Side-chain replacements in a nanobody against ribosomal protein uL18

An exposed tyrosine on a β-sheet is the landmark of this site on bacterial uL18, a protein of the large ribosomal subunit. From there the site runs across the edge of the sheet to a loop and a neighboring helix.

Target sequence: MSKLDTRKSRESRHRRIRAKLSGTAERPRLSVFRSLNHIYAQVIDDTAGRTLAASSTASVKEEGTASKGKVAVAEHVGAAIGKAAQEKGITQVVFDRGGYKYHGRVKALAEAARKAGLKF

Starting nanobody (VHH): QVQLVESGGALVQPGGSLRLSCAASGFTGRVISMRWYRQAPGKEREWVAGIWTITGRTSYEDSVEGRFTISRDDARNTVYLQMNSLKPEDTAVYYCAAEELVGFAELYEYWGQGTQVTVSS

A model of the two together, with the target as the first chain:
Amino acid sequence: MSKLDTRKSRESRHRRIRAKLSGTAERPRLSVFRSLNHIYAQVIDDTAGRTLAASSTASVKEEGTASKGKVAVAEHVGAAIGKAAQEKGITQVVFDRGGYKYHGRVKALAEAARKAGLKF
Amino acid sequence: QVQLVESGGALVQPGGSLRLSCAASGFTGRVISMRWYRQAPGKEREWVAGIWTITGRTSYEDSVEGRFTISRDDARNTVYLQMNSLKPEDTAVYYCAAEELVGFAELYEYWGQGTQVTVSS
Repeated sequence: MSKLDTRKSRESRHRRIRAKLSGTAERPRLSVFRSLNHIYAQVIDDTAGRTLAASSTASVKEEGTASKGKVAVAEHVGAAIGKAAQEKGITQVVFDRGGYKYHGRVKALAEAARKAGLKF
Repeated sequence: QVQLVESGGALVQPGGSLRLSCAASGFTGRVISMRWYRQAPGKEREWVAGIWTITGRTSYEDSVEGRFTISRDDARNTVYLQMNSLKPEDTAVYYCAAEELVGFAELYEYWGQGTQVTVSS
């Protein structure tokens, strides 16, 4: 294997890594995951491998939020993640919608997080 | 009670390989991340690798990327760190950590006791 071939392989790996959405301590990544019945939000510092805040529907469903519809519950999760992030001094994030379209529950979560003070 | 138990630390030669394990139990909420840290003598603890269990995304500190691989057995709440091409600079106590989301937004962090890895000829 020539030096050139090894260098090109390394450079290709670096480009692929840089193309991923990545968060820092100053501007963490707001990551969203949506399943059939739940939505999760995490604020992540990818450079430290640490979750700075998280919120999900898992326990909210038992408090009667299922009667409010999935979009309304997603708004609640978005408001909660925004509040939790601000309690830790986080105001700016990089939004990672996880490959989901920006509508429905994902949009509701994101807009509620913005209303709670997160910039992205 | 939450318990994290690391195992697999050993003395190995430079260029060698080790596989660390961290068995986790006792959670009442959802494990949302599992991570490896290390602390060399006289140095501060540093993050090595992590896996975010909700999304499955992994990430690595620059000095270990390409050499170390984190993976998880979802059924057993066990995380692994496969360490290849080990260098003397990798000598450290390796700690497992986990993050738990309880209820709507309560985050908790737990640490194991550590396992010693020594890379020496």

All structures and binding effects here are computed, not measured. Numbering is sequential along each chain and follows no antibody scheme.

At the start, binder R30 (CDR1) and I54 (CDR2) meet that tyrosine, target Y40, while binder W52 covers target I44, G49 and R50. In CDR3, E99 hydrogen-bonds to target T51, L101 rests on target A54 and S55, and F104 reaches the helix. Each trial modifies the incumbent, the best design so far, and is compared with it.

1. The F104L variant shows much better predicted binding and becomes the incumbent. Leucine keeps the backbone hydrogen bond with target S56 and the packing on target V60, H76 and A80. It gives up target V77, and its other backbone bond moves from target S59 to S55. The smaller side chain may seat CDR3 more comfortably, although binder R30 and R57 each lose a hydrogen bond.

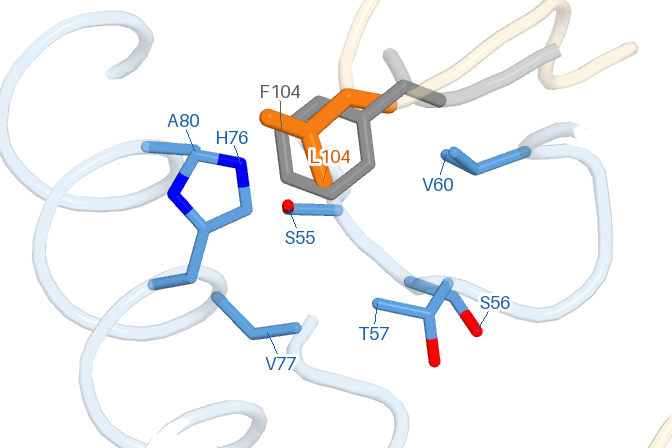
F104L, with the old side chain in gray, the new one in orange, and target residues including S56, V60, H76 and A80 in blue. Each close-up shows one of several predicted models, with close polar atoms joined by dashes; only those that persist from model to model count as bonds in the text.

2. Given S33T/I54L/E109D, the model would expect greatly diminished binding. In the incumbent, binder S33 has no steady contact, I54 lies against target F33 and Y40, and binder E109 forms a salt bridge with target R50. The replacements look conservative, yet the variant cannot be placed reliably on the target, so there are no new contacts to explain the loss.

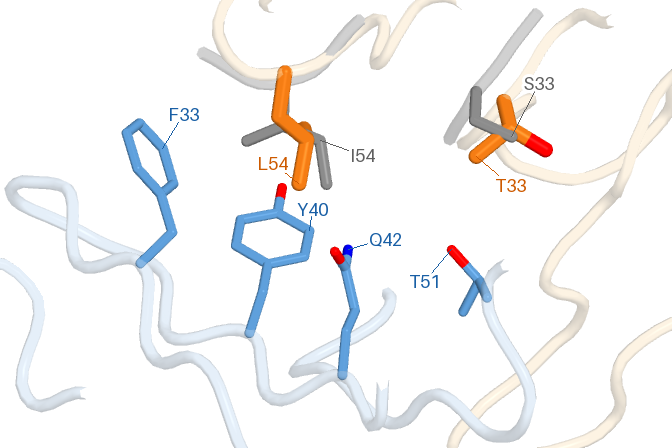
I54L and S33T beside target F33, Y40, Q42 and T51.

3. The L104I variant shows sharply reduced predicted binding to the target. Isoleucine retains the backbone bond with target S56 but loses the bond to S55 and the packing on target V60, H76 and A80. Since the two side chains are isomers, shape is the likely cause: branching next to the backbone seems to fit this spot poorly.

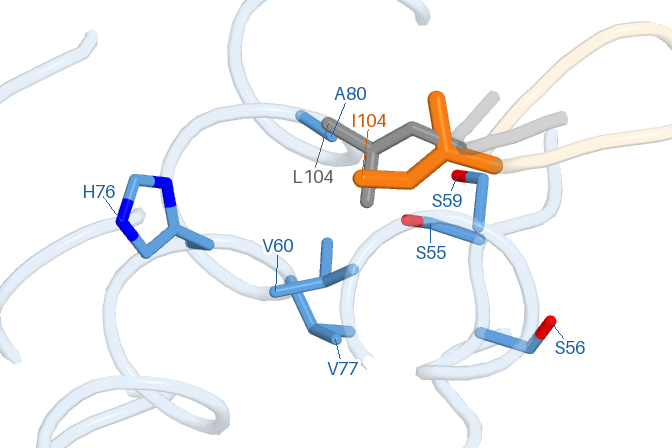
L104I among target S55, S56, V60, H76 and A80.

4. The E99Q/L101K/L104Y variant shows far poorer predicted binding, with no dependable bound structure. It neutralizes the acid that bonds to target T51, puts a charge where leucine lay along target A54 to S56, and adds a large polar ring by the helix. Any of these could be responsible.

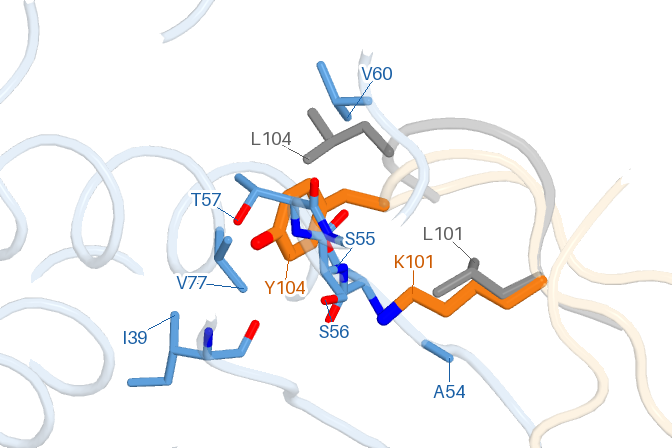
L104Y and L101K overlaid on the earlier design's pose, near target A54, S55, S56 and V60.

5. Given L104M, the model would expect diminished binding. Methionine still bonds to the backbone of target S56 and touches A80, but it lets go of target S55, V60 and H76. The penalty is milder than with isoleucine, perhaps because a flexible hydrophobic chain preserves part of leucine's packing.

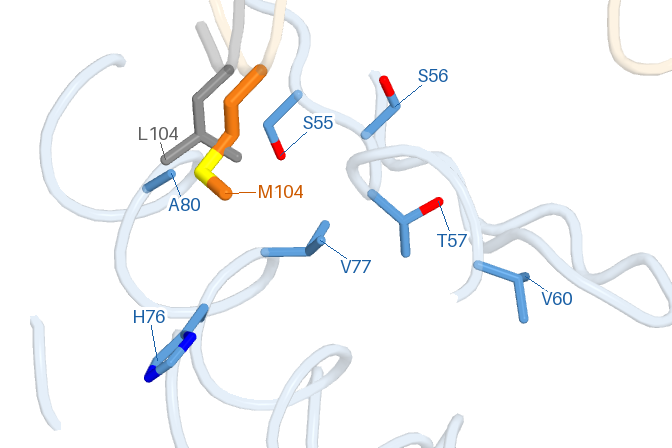
L104M with target S56, V60, H76 and A80.

6. The E99D/L104N/E109S variant shows greatly reduced binding to the target in the prediction. The shorter binder D99 only grazes target T51, polar N104 keeps just a backbone bond to target S55, and binder S109 cannot replace the salt bridge with target R50. All three positions lose contacts, so the blame cannot be divided.

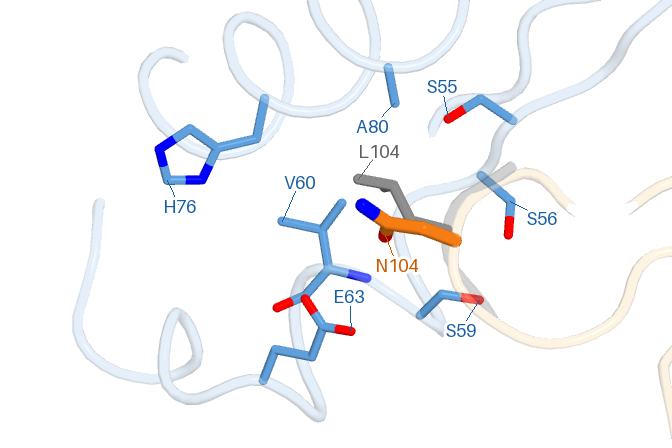
L104N near target S55, S56, V60 and H76.

7. The R30I/L104F variant shows roughly unchanged predicted binding, so the incumbent stays. Binder I30 adds target A58 and S59 to the Y40 contact, and phenylalanine again reaches target V77. This variant differs from the start only by R30I, yet it matches a design predicted to be far better. That suggests isoleucine at 30 offsets the cost of phenylalanine at 104.

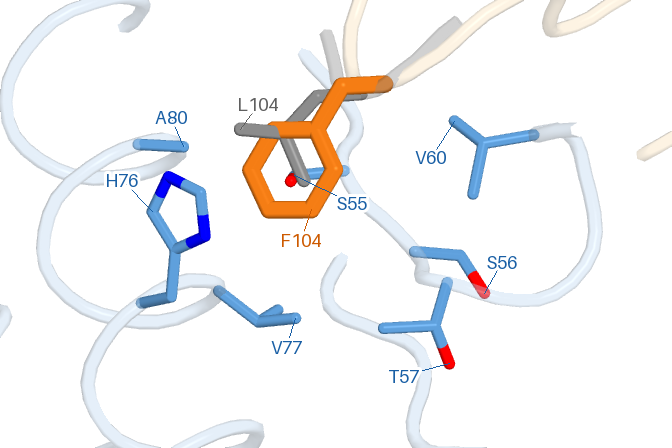
L104F against target S56, T57, V60, H76, V77 and A80.

8. Given S33W/E99R, the model would expect much weaker binding, and it finds no convincing way to seat the nanobody. Tryptophan adds bulk where serine had no steady contact, while arginine reverses the charge of the residue bonded to target T51. Crowding and lost hydrogen bonds are both plausible causes.

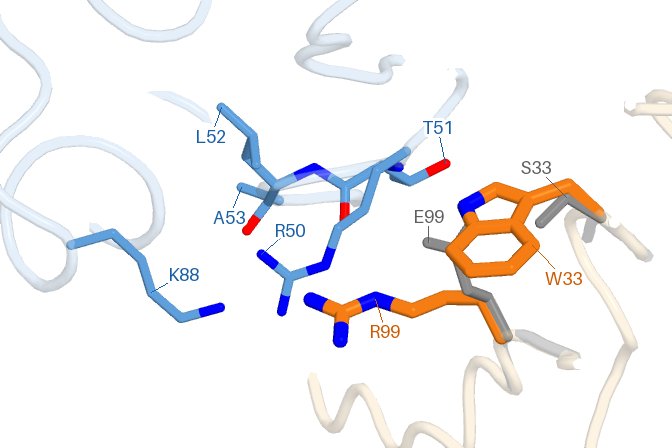
E99R and S33W superimposed on the earlier design's pose, beside target R50, T51, L52 and K88.

9. The I54Y/L107S variant shows heavily reduced predicted binding to the target, and its placement is uncertain. Tyrosine may be too large for the space isoleucine fills against target F33 and Y40. Serine, for its part, offers little to replace leucine's hydrophobic contact with target T51 and A53.

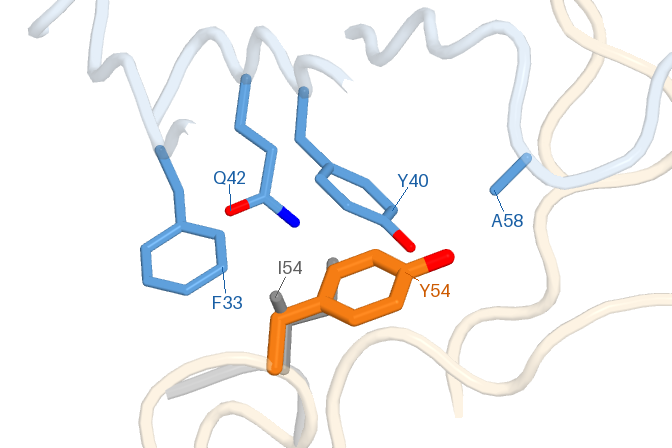
I54Y laid onto the earlier design's pose, with target F33, Y40, Q42 and A58.

10. The R30V/I54L variant shows better predicted binding, and both replacements join L104 in the incumbent. Binder V30 touches target S59 as well as Y40, while binder L54 keeps the aromatic partners, target F33 and Y40. A compact hydrophobe at 30 fits the lesson of trial 7, though neither replacement is isolated here. Binder R57 regains its bond to the backbone of target L21, and binder E109 loses its salt bridge, which therefore seems dispensable. The result also makes I54L alone an unlikely explanation for trial 2.

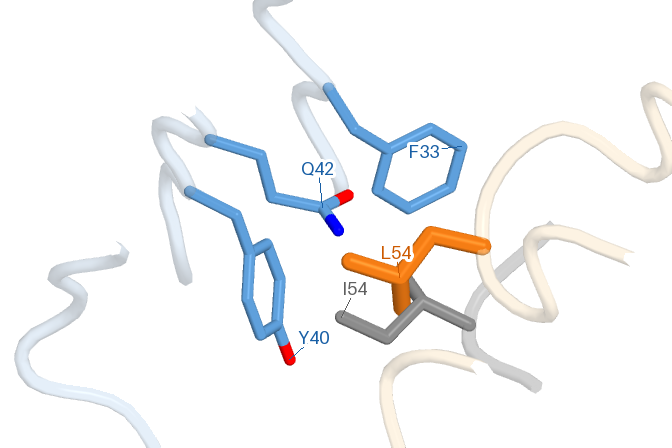
I54L next to target F33, Y40 and Q42.

11. Given V30T/R57E/G103H, the model would expect essentially unaltered binding, and none is carried forward. Binder T30 keeps only target Y40. Reversing the charge at binder 57 trades a salt bridge with target D46 for one with target R29, so either charge finds a partner and a like-charged neighbor. Binder H103 loses glycine's backbone bonds to target S59. Gains and losses may be cancelling.

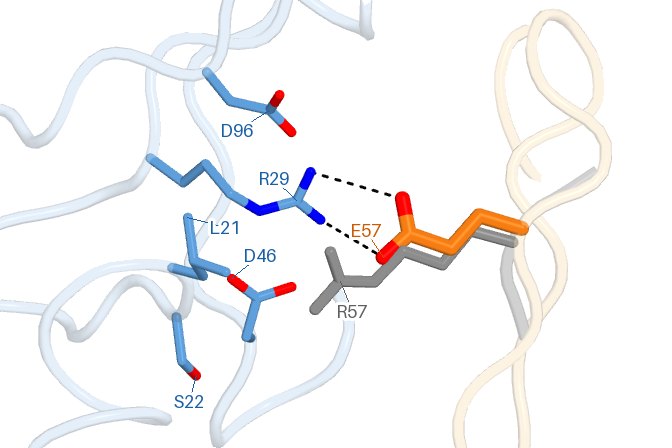
R57E among target L21, S22, R29 and D46.

12. The G103Y variant shows strongly reduced predicted binding to the target. Tyrosine loses the backbone bonds to target S59 and finds no lasting contact, while binder W52 and R57 also shed interactions. Histidine lost the same bonds in trial 11 without a net penalty, so the larger ring may disturb the loop more, or the accompanying replacements may have compensated there.

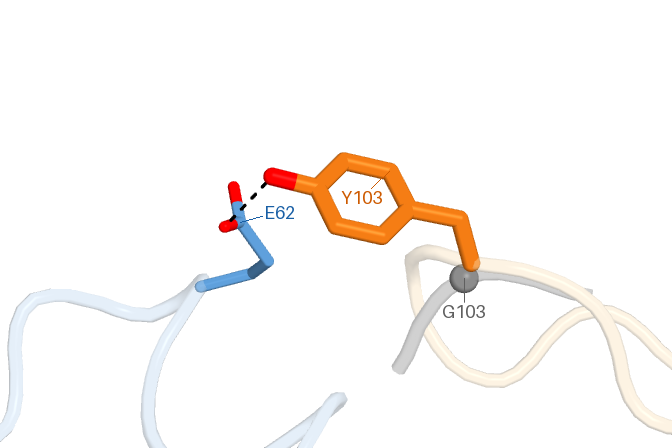
G103Y near target E62, with the old binder laid onto the new pose.

13. The L101K/G103Y variant shows far poorer computed binding, with no trustworthy bound arrangement. G103Y is already costly alone. Lysine may add to the damage by bringing a charge into leucine's close contact with target A54 and S55, but its share is unknown.

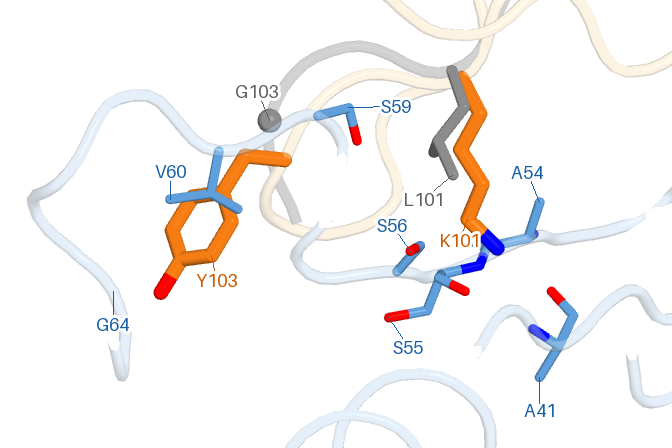
L101K and G103Y overlaid on the earlier design's pose, near target A54, S55, S56 and S59.

14. Given V30I/W52R/A105T, the model would expect improved binding, and all three enter the incumbent. Binder I30 adds target A58 to valine's contacts. Binder R52 keeps target I44 and exchanges tryptophan's other packing for hydrogen bonds to target Q42 and T51, polar groups that suit a long donor. Binder T105 settles against target S55, A80 and A84, where alanine only brushed the surface. Each could contribute to the gain.

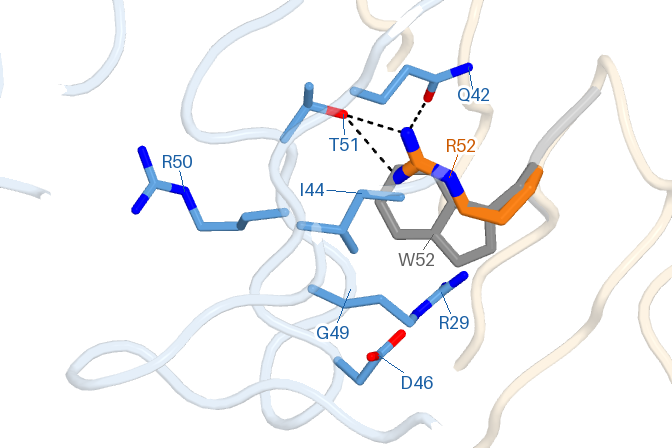
W52R with target Q42, I44, G49, R50 and T51.

15. The R52G/E99R/T105G variant shows severely reduced predicted binding to the target, and no reliable complex emerges. The glycines remove side chains that engage the sheet and helix, and may also loosen the binder's loops. Arginine at 99 cannot accept hydrogen bonds from target T51 as the glutamate side chain can.

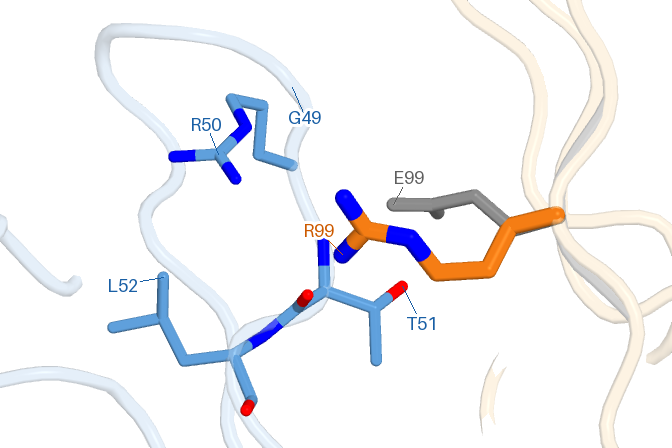
E99R superimposed on the earlier design's pose, beside target G49, R50, T51 and L52.

The best design overall comes from trial 14. It carries R30I/W52R/I54L/F104L/A105T relative to the start and is predicted to bind far better, with a confidently modelled interface.

Final sequence: QVQLVESGGALVQPGGSLRLSCAASGFTGIVISMRWYRQAPGKEREWVAGIRTLTGRTSYEDSVEGRFTISRDDARNTVYLQMNSLKPEDTAVYYCAAEELVGLTELYEYWGQGTQVTVSS

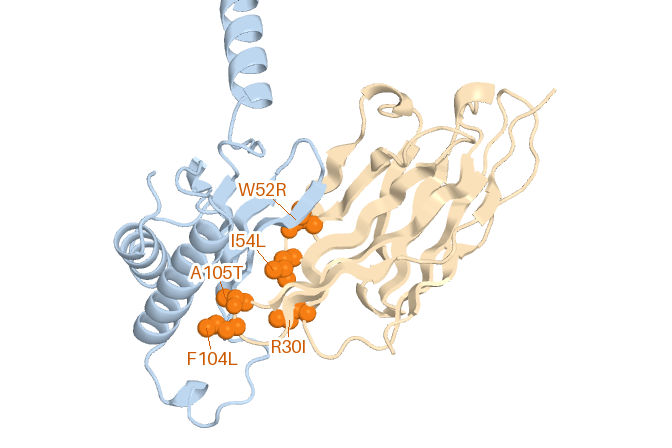
The whole final complex, with the target in pale blue, the binder in pale orange and side chains that differ from the start as orange spheres.

The predictions favor a closely fitted CDR3. The clearest preferences are leucine at binder 104, facing target H76 and A80, and glycine over tyrosine at binder 103. The favored loop also keeps E99 bonded to target T51, with binder L101 and L107 along the edge strand and T105 toward the helix, although these positions change only in combinations.

Around target Y40, the predictions favor aliphatic side chains at binder 30 and 54. Arginine at binder 52 appears to suit target Q42 and T51, while binder 57 may accept either charge. They argue against aromatic, β-branched or methionine side chains at 104 and, less directly, against shortening or reversing the acid at 99 or making 101, 104 or 107 polar.